User: The target is an HhH-GPD domain-containing protein from Pentapetalae, possibly just one domain of it.

Target sequence: MPPPFGLPSRTFEKKEEAQKKKRKVSPRLTAAQMRDVAYLRRRPNNRWIPPKSPHELLQEGHYHDPWRVLVICMLLNCTSGGQVRPILNDFFTLCPDAKTTTKVAQTEIAQLTHSLGFKNTRAEKIKLLSQSYLKEGWTHVTFLPGVGKYAADAYAIFCTGRWDRVVPEDHMLTRYWEFLRKGEWIME

Starting binder, a 65-residue minibinder: SLSAEEVLKQLFEKHGIYNPKKDEEDVQNFFKKLKKMSPEEVRQMLTNMLSKEEISIFVDAMKKE

The predicted pose of the binder on its target:
């Protein structure tokens, strides 16, 4: 039985924050966060292309823009694929990328997504994510507002190719992750 | 003691999902949806937004009702 790849259980986290030099300002990242390679920001030379799967997750069609993958995860909060799929093309027509989305009126986003519930809070969070995504300073996708484990795992799986460094808890993401583990997409 | 709905509201407000001045009807409707689900379905629905500990607190509150 091969061990699950991507589990961090065998390596002690290193505690580097102890005995930092006396500069008053602390780093924003803990030593554990700095060592968590699963959620590192995608590098410009990353060539990962996630395979299409029988499960047809919404993120499969949008991996080329990691911001779109993260937004899809936000649209799926408190909702289902069945609710999101019908509006997704219209959503990306209004908001095709992060830069454009920072310029779209929050009320237009709320109106377009009203059927998903929480329209005002959802629209606000999508704009905050978009603004933060465009900044150069974030080193890990988990530092972006609204990005928890689900969205970070989806980013690792679809955008960076670090699927073997994560163990998803989301049901549909787990199905995709299991498809990758079977390996049929590598072979002919 | 807090009702399951009040537990959900507090957890969602903590995470910025719920604004009590804007989202009262939305959270009430979502809570009604959750009440129709099994505990496992509820965990799956909430896993993207709440920690395992927070989900367990909410599910336990639902069971007491």
């Amino acid at each position: 039985m091969p061990p699950p790849f991507g589990l961090p259980s065998r390596t002690f986290e290193k505690k580097e924050e102890a005995q930092k030099k006396k500069r008053k300002v602390s780093p924003r990242l803990t030593a554990a966060q700095m060592r968590d390679v699963a959620y590192l920001r995608r590098r410009p030379n990353n060539r990962w292309i996630p395979p299409k799967s029988p499960h047809e997750l919404l993120q499969e069609g949008h991996y080329h823009d990691p911001w779109r993958v993260l937004v899809i995860c936000m649209l799926l909060n408190c909702t289902s694929g069945g609710q999101v799929r019908p509006i997704l093309n219209d959503f990306f027509t209004l908001c095709p990328d992060a830069k454009t989305t920072t310029k779209v009126a929050q009320t237009e986003i709320a109106q377009l997504t009203h059927s998903l519930g929480f329209k005002n809070t959802r629209a606000e969070k999508i704009k905050l994510l978009s603004q933060s995504y465009l900044k150069e300073g974030w080193t890990h996708v988990t530092f972006l507002p609204g990005v928890g484990k689900y969205a970070a795992d989806a980013y690792a799986i679809f955008c960076t190719g670090r699927w073997d460094r994560v163990v998803p808890e989301d049901h549909m993401l787990t199905r995709y992750w299991e498809f990758l583990r079977k390996g049929e997409w590598i072979m002919e | 003691s807090l009702s399951a709905e009040e537990v959900l509201k507090q957890l969602f407000e903590k995470h910025g999902i719920y604004n009590p001045k804007k989202d009262e009807e939305d959270v009430q409707n979502f809570f009604k949806k959750l009440k129709k689900m099994s505990p496992e379905e509820v965990r799956q629905m909430l896993t993207n937004m709440l920690s395992k500990e927070e989900i367990s607190i909410f599910v336990d509150a639902m069971k007491k009702e």

Where do they meet?

Model: The site includes the target's helical residues Leu76, Gln83, Lys119 to Thr121, Lys125, Tyr150 and His171, and its loop residues Asn77 to Thr79, Gly117, Phe118, Glu169 and Asp170. The binder's first two helices gather around target Cys78 and Phe118, while its third helix and the following residues reach Tyr150 and Glu169 to His171. All structures and outcomes here come from a prediction model, so real binding may differ.

User: The first round combines p.Asp26Leu and p.Gln44Tyr. What happens?

Model: The pair scores far below the starting design. Binder Asp26, in helix 2, originally lies against target Gly117 and Phe118 and hydrogen-bonds to the Phe118 backbone, while Gln44, in helix 3, rests on target His171. The variant has no reliable placement. Leucine cannot make that side-chain bond and tyrosine may be too bulky, but their effects cannot be separated.

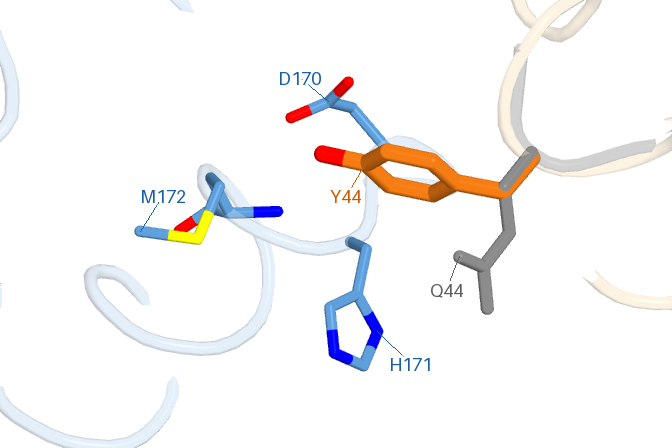
The p.Gln44Tyr change near target Asp170, His171 and Met172, laid onto the earlier pose, with the old side chain gray, the new one orange and target residues blue. Dashes in these pictures mark polar contacts in a single prediction; only those that persist from model to model count as bonds in the text.

User: What about p.Asp23Leu, in helix 2?

Model: It is expected to reduce affinity. Aspartate touches target Phe118 and hydrogen-bonds to Thr121, whereas leucine only grazes Thr121. The binder shifts, losing Phe12's contact with target Phe118 and the hydrogen bonds from His15 to target Lys125 and Asp26 to Phe118. Asp23 may therefore hold its neighbours in register.

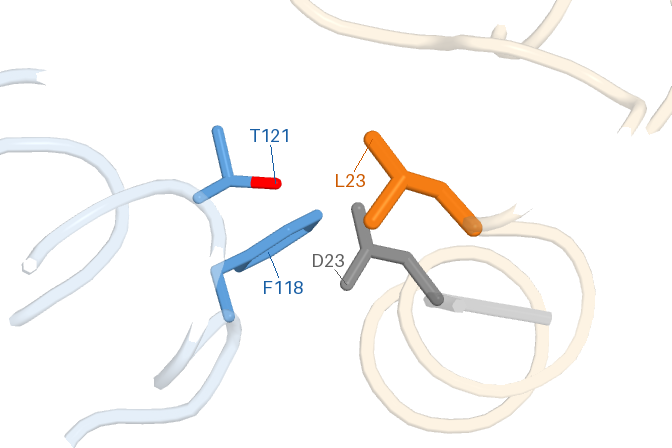
The p.Asp23Leu change with target Phe118 and Thr121.

User: And p.Asn48Phe, in the loop after helix 3?

Model: This scores far below the starting design. Asparagine sits against target Tyr150 and hydrogen-bonds to Asp170; with phenylalanine, the model cannot settle on an arrangement. A large ring probably fits poorly in this partly polar spot.

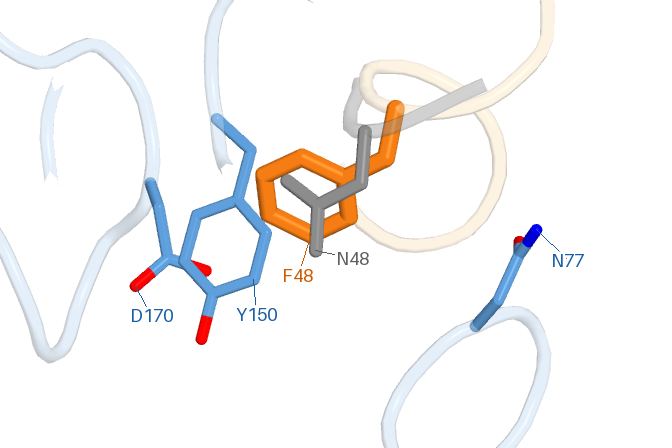
The p.Asn48Phe change with target Asn77, Tyr150 and Asp170.

User: How does p.Lys33Gly fare?

Model: It scores level with the starting design, which stays in place. Lys33, in helix 2, hydrogen-bonds to target Gln83, and glycine makes no lasting contact. That bond seems dispensable, perhaps because a flexible lysine is just as comfortable in water.

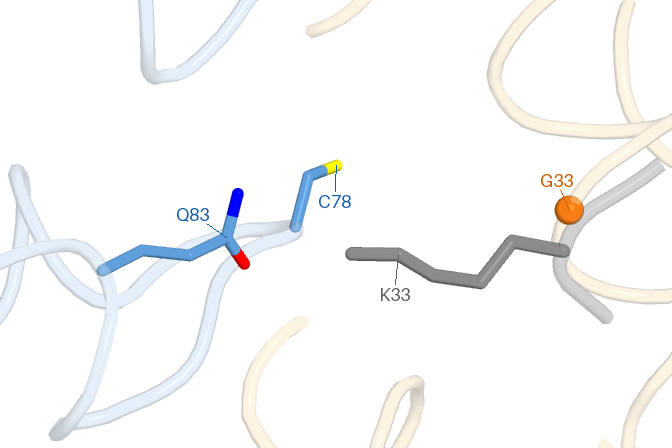
The p.Lys33Gly change with target Cys78 and Gln83.

User: What does p.Phe30Leu do?

Model: Predicted affinity falls. Both side chains reach from helix 2 to target Cys78 and Phe118, and binder Lys52 even gains packing against target Glu169. The contacts don't explain the loss, though the broader ring may fill the space better.

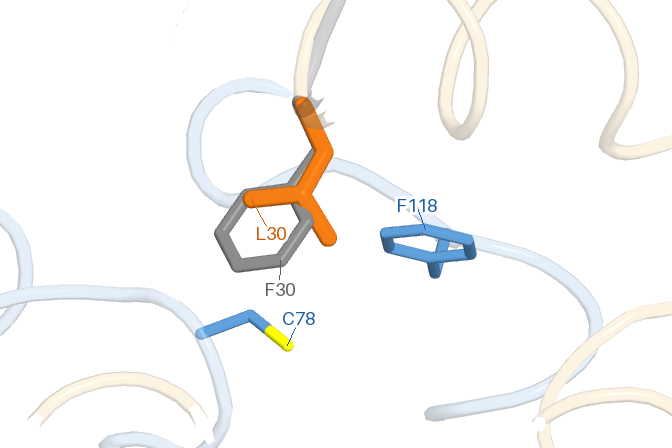
The p.Phe30Leu change with target Cys78 and Phe118.

User: What about p.Asp23Val?

Model: A large reduction in affinity is expected. Where aspartate meets target Phe118 and bonds to Thr121, valine leaves the binder without a dependable position. Like leucine, it cannot supply that hydrogen bond, and its branching close to the backbone may also strain the helix.

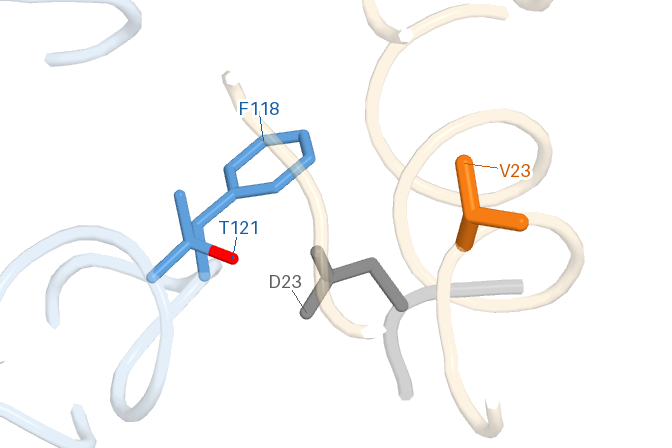
The p.Asp23Val change with target Phe118 and Thr121, laid onto the earlier pose.

User: And p.Met49Ser, in the loop before helix 4?

Model: It scores above the starting design and becomes the current lead. Methionine leans on target Asn77 and Cys78, while serine hydrogen-bonds to the Cys78 backbone. Binder Met45 loses Cys78, but Ile17 gains target Cys78 and Phe118, and Thr47 bonds to target Asp170. A small polar side chain plausibly suits this loop's available backbone and lets the neighbours settle.

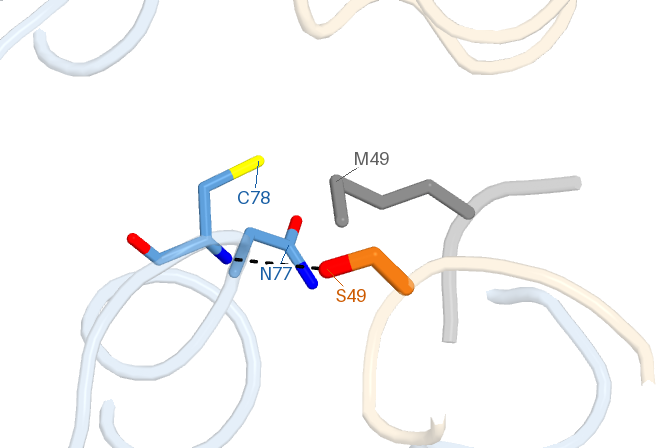
The p.Met49Ser change with target Asn77 and Cys78.

User: What comes of p.Gln44Asn together with p.Ser49Tyr?

Model: They score far below the current lead. Asn44 still touches target His171. Tyr49 keeps serine's bond to the target Cys78 backbone, adds one to the Leu76 backbone, and presses against Asn77 and Cys78. Other contacts appear too, but binder Ile17 loses target Cys78 and Phe118, and Lys22 loses its salt bridge to target Glu124. Extra contacts evidently need not mean a better fit, though either change could be responsible.

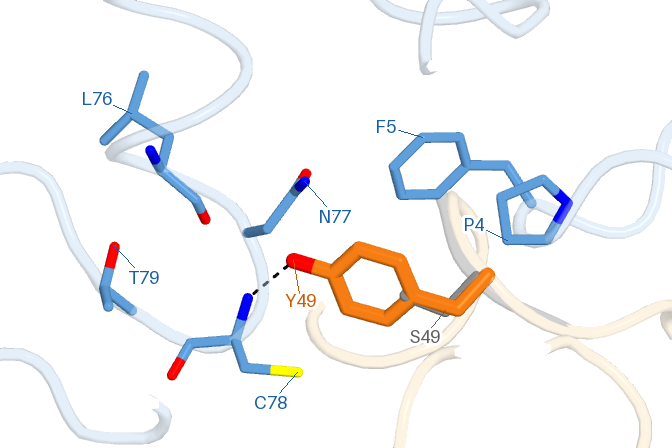
The p.Ser49Tyr change with target Pro4, Phe5 and Leu76 to Thr79, the old binder laid onto the new pose.

User: How about p.Ile17Thr, in the loop after helix 1?

Model: This is expected to reduce affinity relative to the current lead. Isoleucine touches target Cys78 and Phe118; threonine keeps only Phe118. Binder Lys33 and Ser49 gain hydrogen bonds, but Thr47 and Asn48 lose bonds, and Lys22 its salt bridge. The larger, nonpolar isoleucine probably suits this hydrophobic patch better.

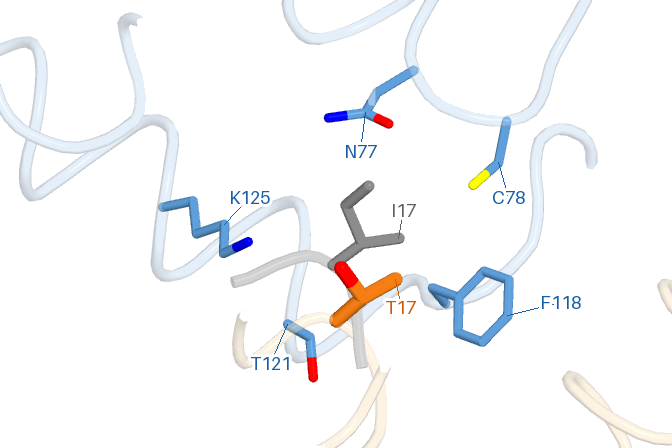
The p.Ile17Thr change with target Asn77, Cys78, Phe118, Thr121 and Lys125.

User: What happens with two loop changes, p.Lys22Asp and p.Asn48Pro?

Model: They are expected to enhance affinity greatly, and both join Ser49 in the current lead. Lys22's salt bridge to target Glu124 gives way to an aspartate that just brushes Asn120 and Thr121. Asn48, by now touching target Leu76 and Tyr150 and hydrogen-bonding to Leu76, Asn77, Thr79 and Asp170, becomes a proline resting on Tyr150. Binder Ser49 gains a bond to target Asn77 and Asp26 meets Gly117, while Phe12 and Ile17 lose contacts.

Proline might stiffen the loop, and aspartate might suit the nearby target lysines. The contacts alone don't account for the gain, and neither change can take sole credit.

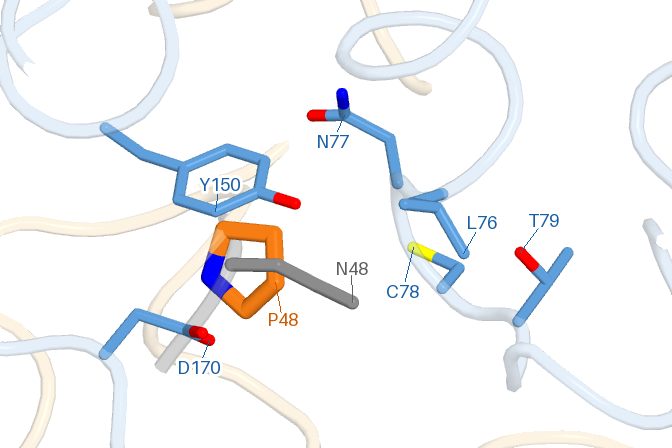
The p.Asn48Pro change with target Leu76 to Thr79, Tyr150 and Asp170.

User: And p.Asn19Asp?

Model: Predicted affinity is essentially unchanged, so the current lead stands. Both residues only skim target Thr121 from the loop after helix 1, so the added charge probably has little to act on.

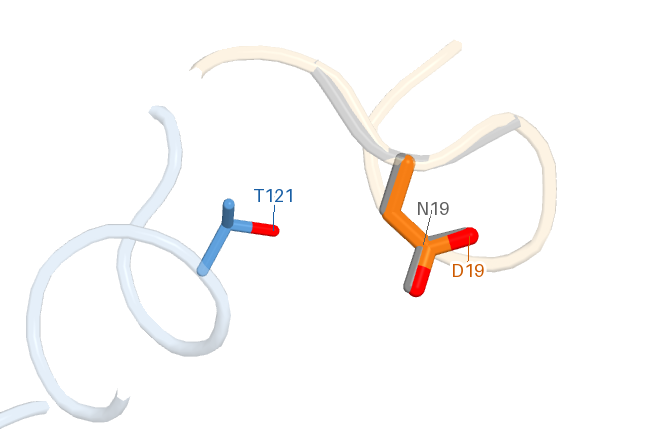
The p.Asn19Asp change with target Thr121.

User: What does p.Gln44Leu do?

Model: It scores far below the current lead. Leucine lies against target His171 just as glutamine does, so the contacts leave the drop unexplained. Glutamine's combination of reach and a polar tip may matter beside the histidine.

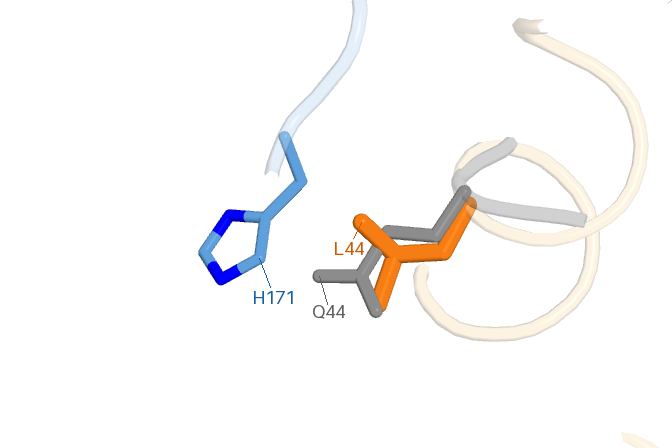
The p.Gln44Leu change with target His171.

User: How does p.Phe30Asn fare?

Model: Affinity is expected to drop sharply. In the current lead Phe30 touches target Cys78, whereas asparagine touches Phe118 instead. Binder Phe12 and Ile17 regain contacts on this patch without making up the loss. Together with the leucine result, this suggests position 30 needs hydrophobic bulk, perhaps also to support the binder's own fold.

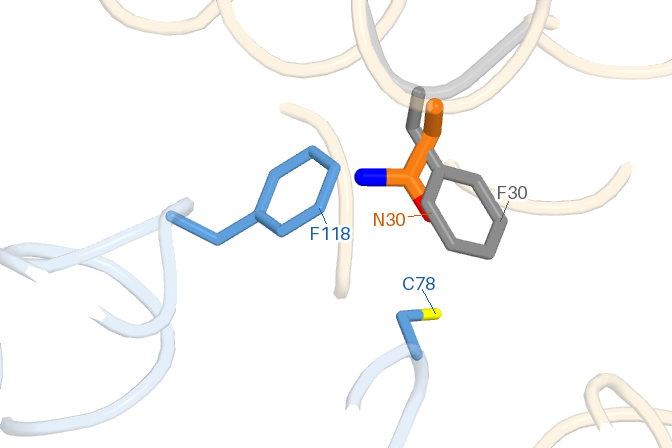
The p.Phe30Asn change with target Cys78 and Phe118.

User: What about p.Phe12Tyr, in helix 1?

Model: It scores about even with the current lead and is not kept. Either ring touches target Cys78, and binder Ser49 trades its hydrogen bond to target Asn77 for simple packing. The added hydroxyl seems tolerated without contributing.

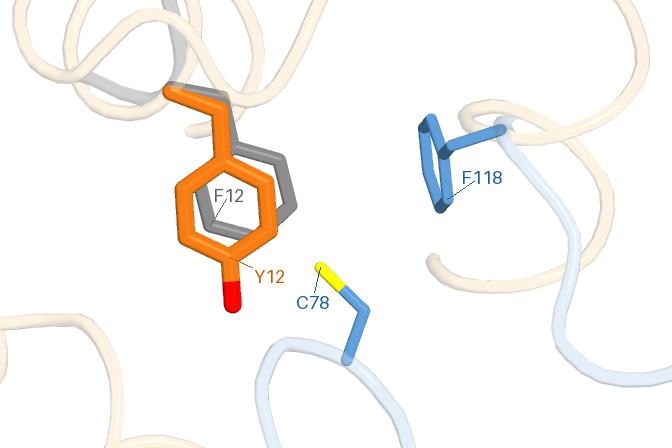
The p.Phe12Tyr change with target Cys78 and Phe118.

User: And p.Phe12Leu?

Model: This scores above the current lead and replaces it. Leucine keeps the contact with target Cys78, binder Ile17 gains one with target Asn77, and His15 loses its backbone hydrogen bond to target Lys125. A nonpolar side chain smaller than either ring may let this region seat more comfortably.

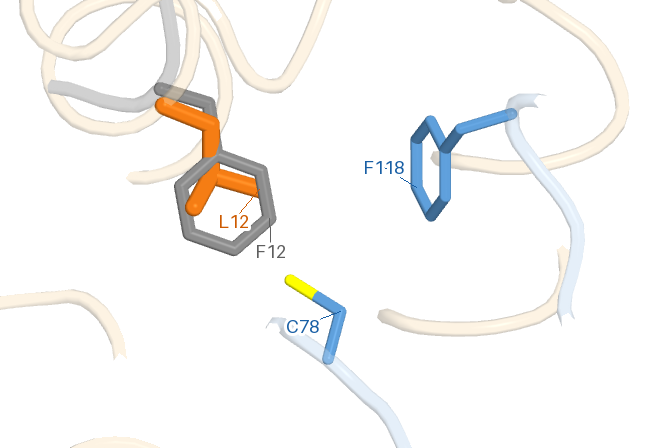
The p.Phe12Leu change with target Cys78 and Phe118.

User: What does p.Asp22Glu do?

Model: No real shift in affinity is expected, and Asp22 stays. Aspartate only brushes target Asn120 and Thr121, while the longer glutamate hydrogen-bonds to Asn120. Competition from water may leave that bond worth little.

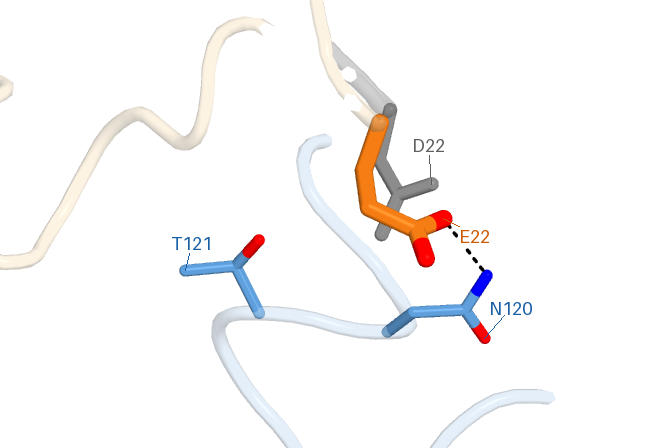
The p.Asp22Glu change with target Asn120 and Thr121.

User: How about p.Asp22Tyr?

Model: It scores on a par with the current lead, which is retained. Tyrosine makes only glancing contact with target Thr121, and binder Phe30 regains target Phe118. Since a neutral ring does as well as either acid, negative charge seems unnecessary here.

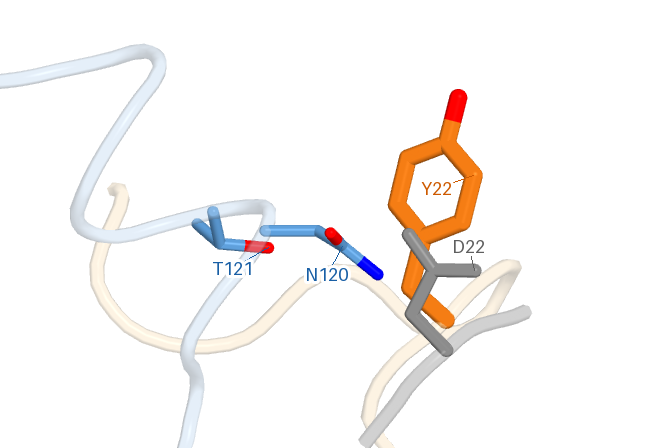
The p.Asp22Tyr change with target Asn120 and Thr121.

User: Which design comes out best overall?

Model: The one carrying p.Phe12Leu, p.Lys22Asp, p.Asn48Pro and p.Met49Ser. It scores far above the starting design, and its interface is predicted with confidence.

Final sequence: SLSAEEVLKQLLEKHGIYNPKDDEEDVQNFFKKLKKMSPEEVRQMLTPSLSKEEISIFVDAMKKE

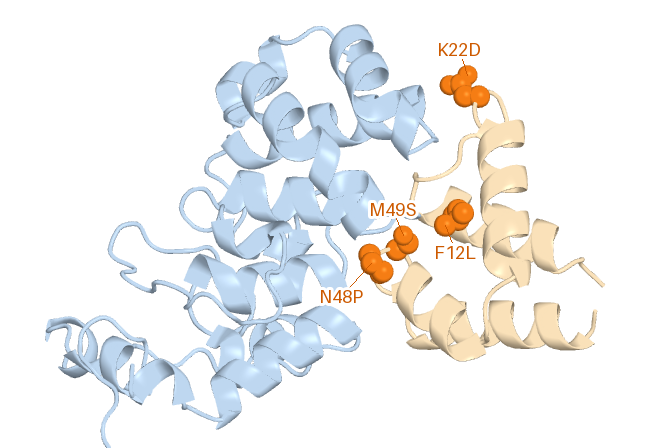
The final complex, with the target pale blue, the binder pale orange and side chains that differ from the start as orange spheres.

User: So what does this target want from a binder?

Model: The predictions favor nonpolar cover for target Cys78 and Phe118, edged with well-placed polar groups. On the binder, that means leucine at 12 and phenylalanine at 30 against Cys78, isoleucine at 17 beside Asn77, and Tyr18 and Val27 against Phe118. Binder Asp23 bonds to target Thr121, and Asp26 to the Phe118 backbone, though Asp26 is never changed alone.

Across the site, they favor binder Gln44 against target His171 and a small, polar Ser49 bonding to Asn77 and the Cys78 backbone. Binder Pro48 fits against target Leu76 and Tyr150, with the caveat that its gain comes paired with the change at 22. Binder Thr47 and Lys52 engage target Asp170 and Glu169, but their contributions are untested. Binder positions 19, 22 and 33 tolerate the single changes tried.

The predictions argue against leucine or valine at binder position 23, leucine at 44, phenylalanine at 48, threonine at 17, and smaller side chains at 30. Fit appears to matter more than added contacts or hydrophobicity alone.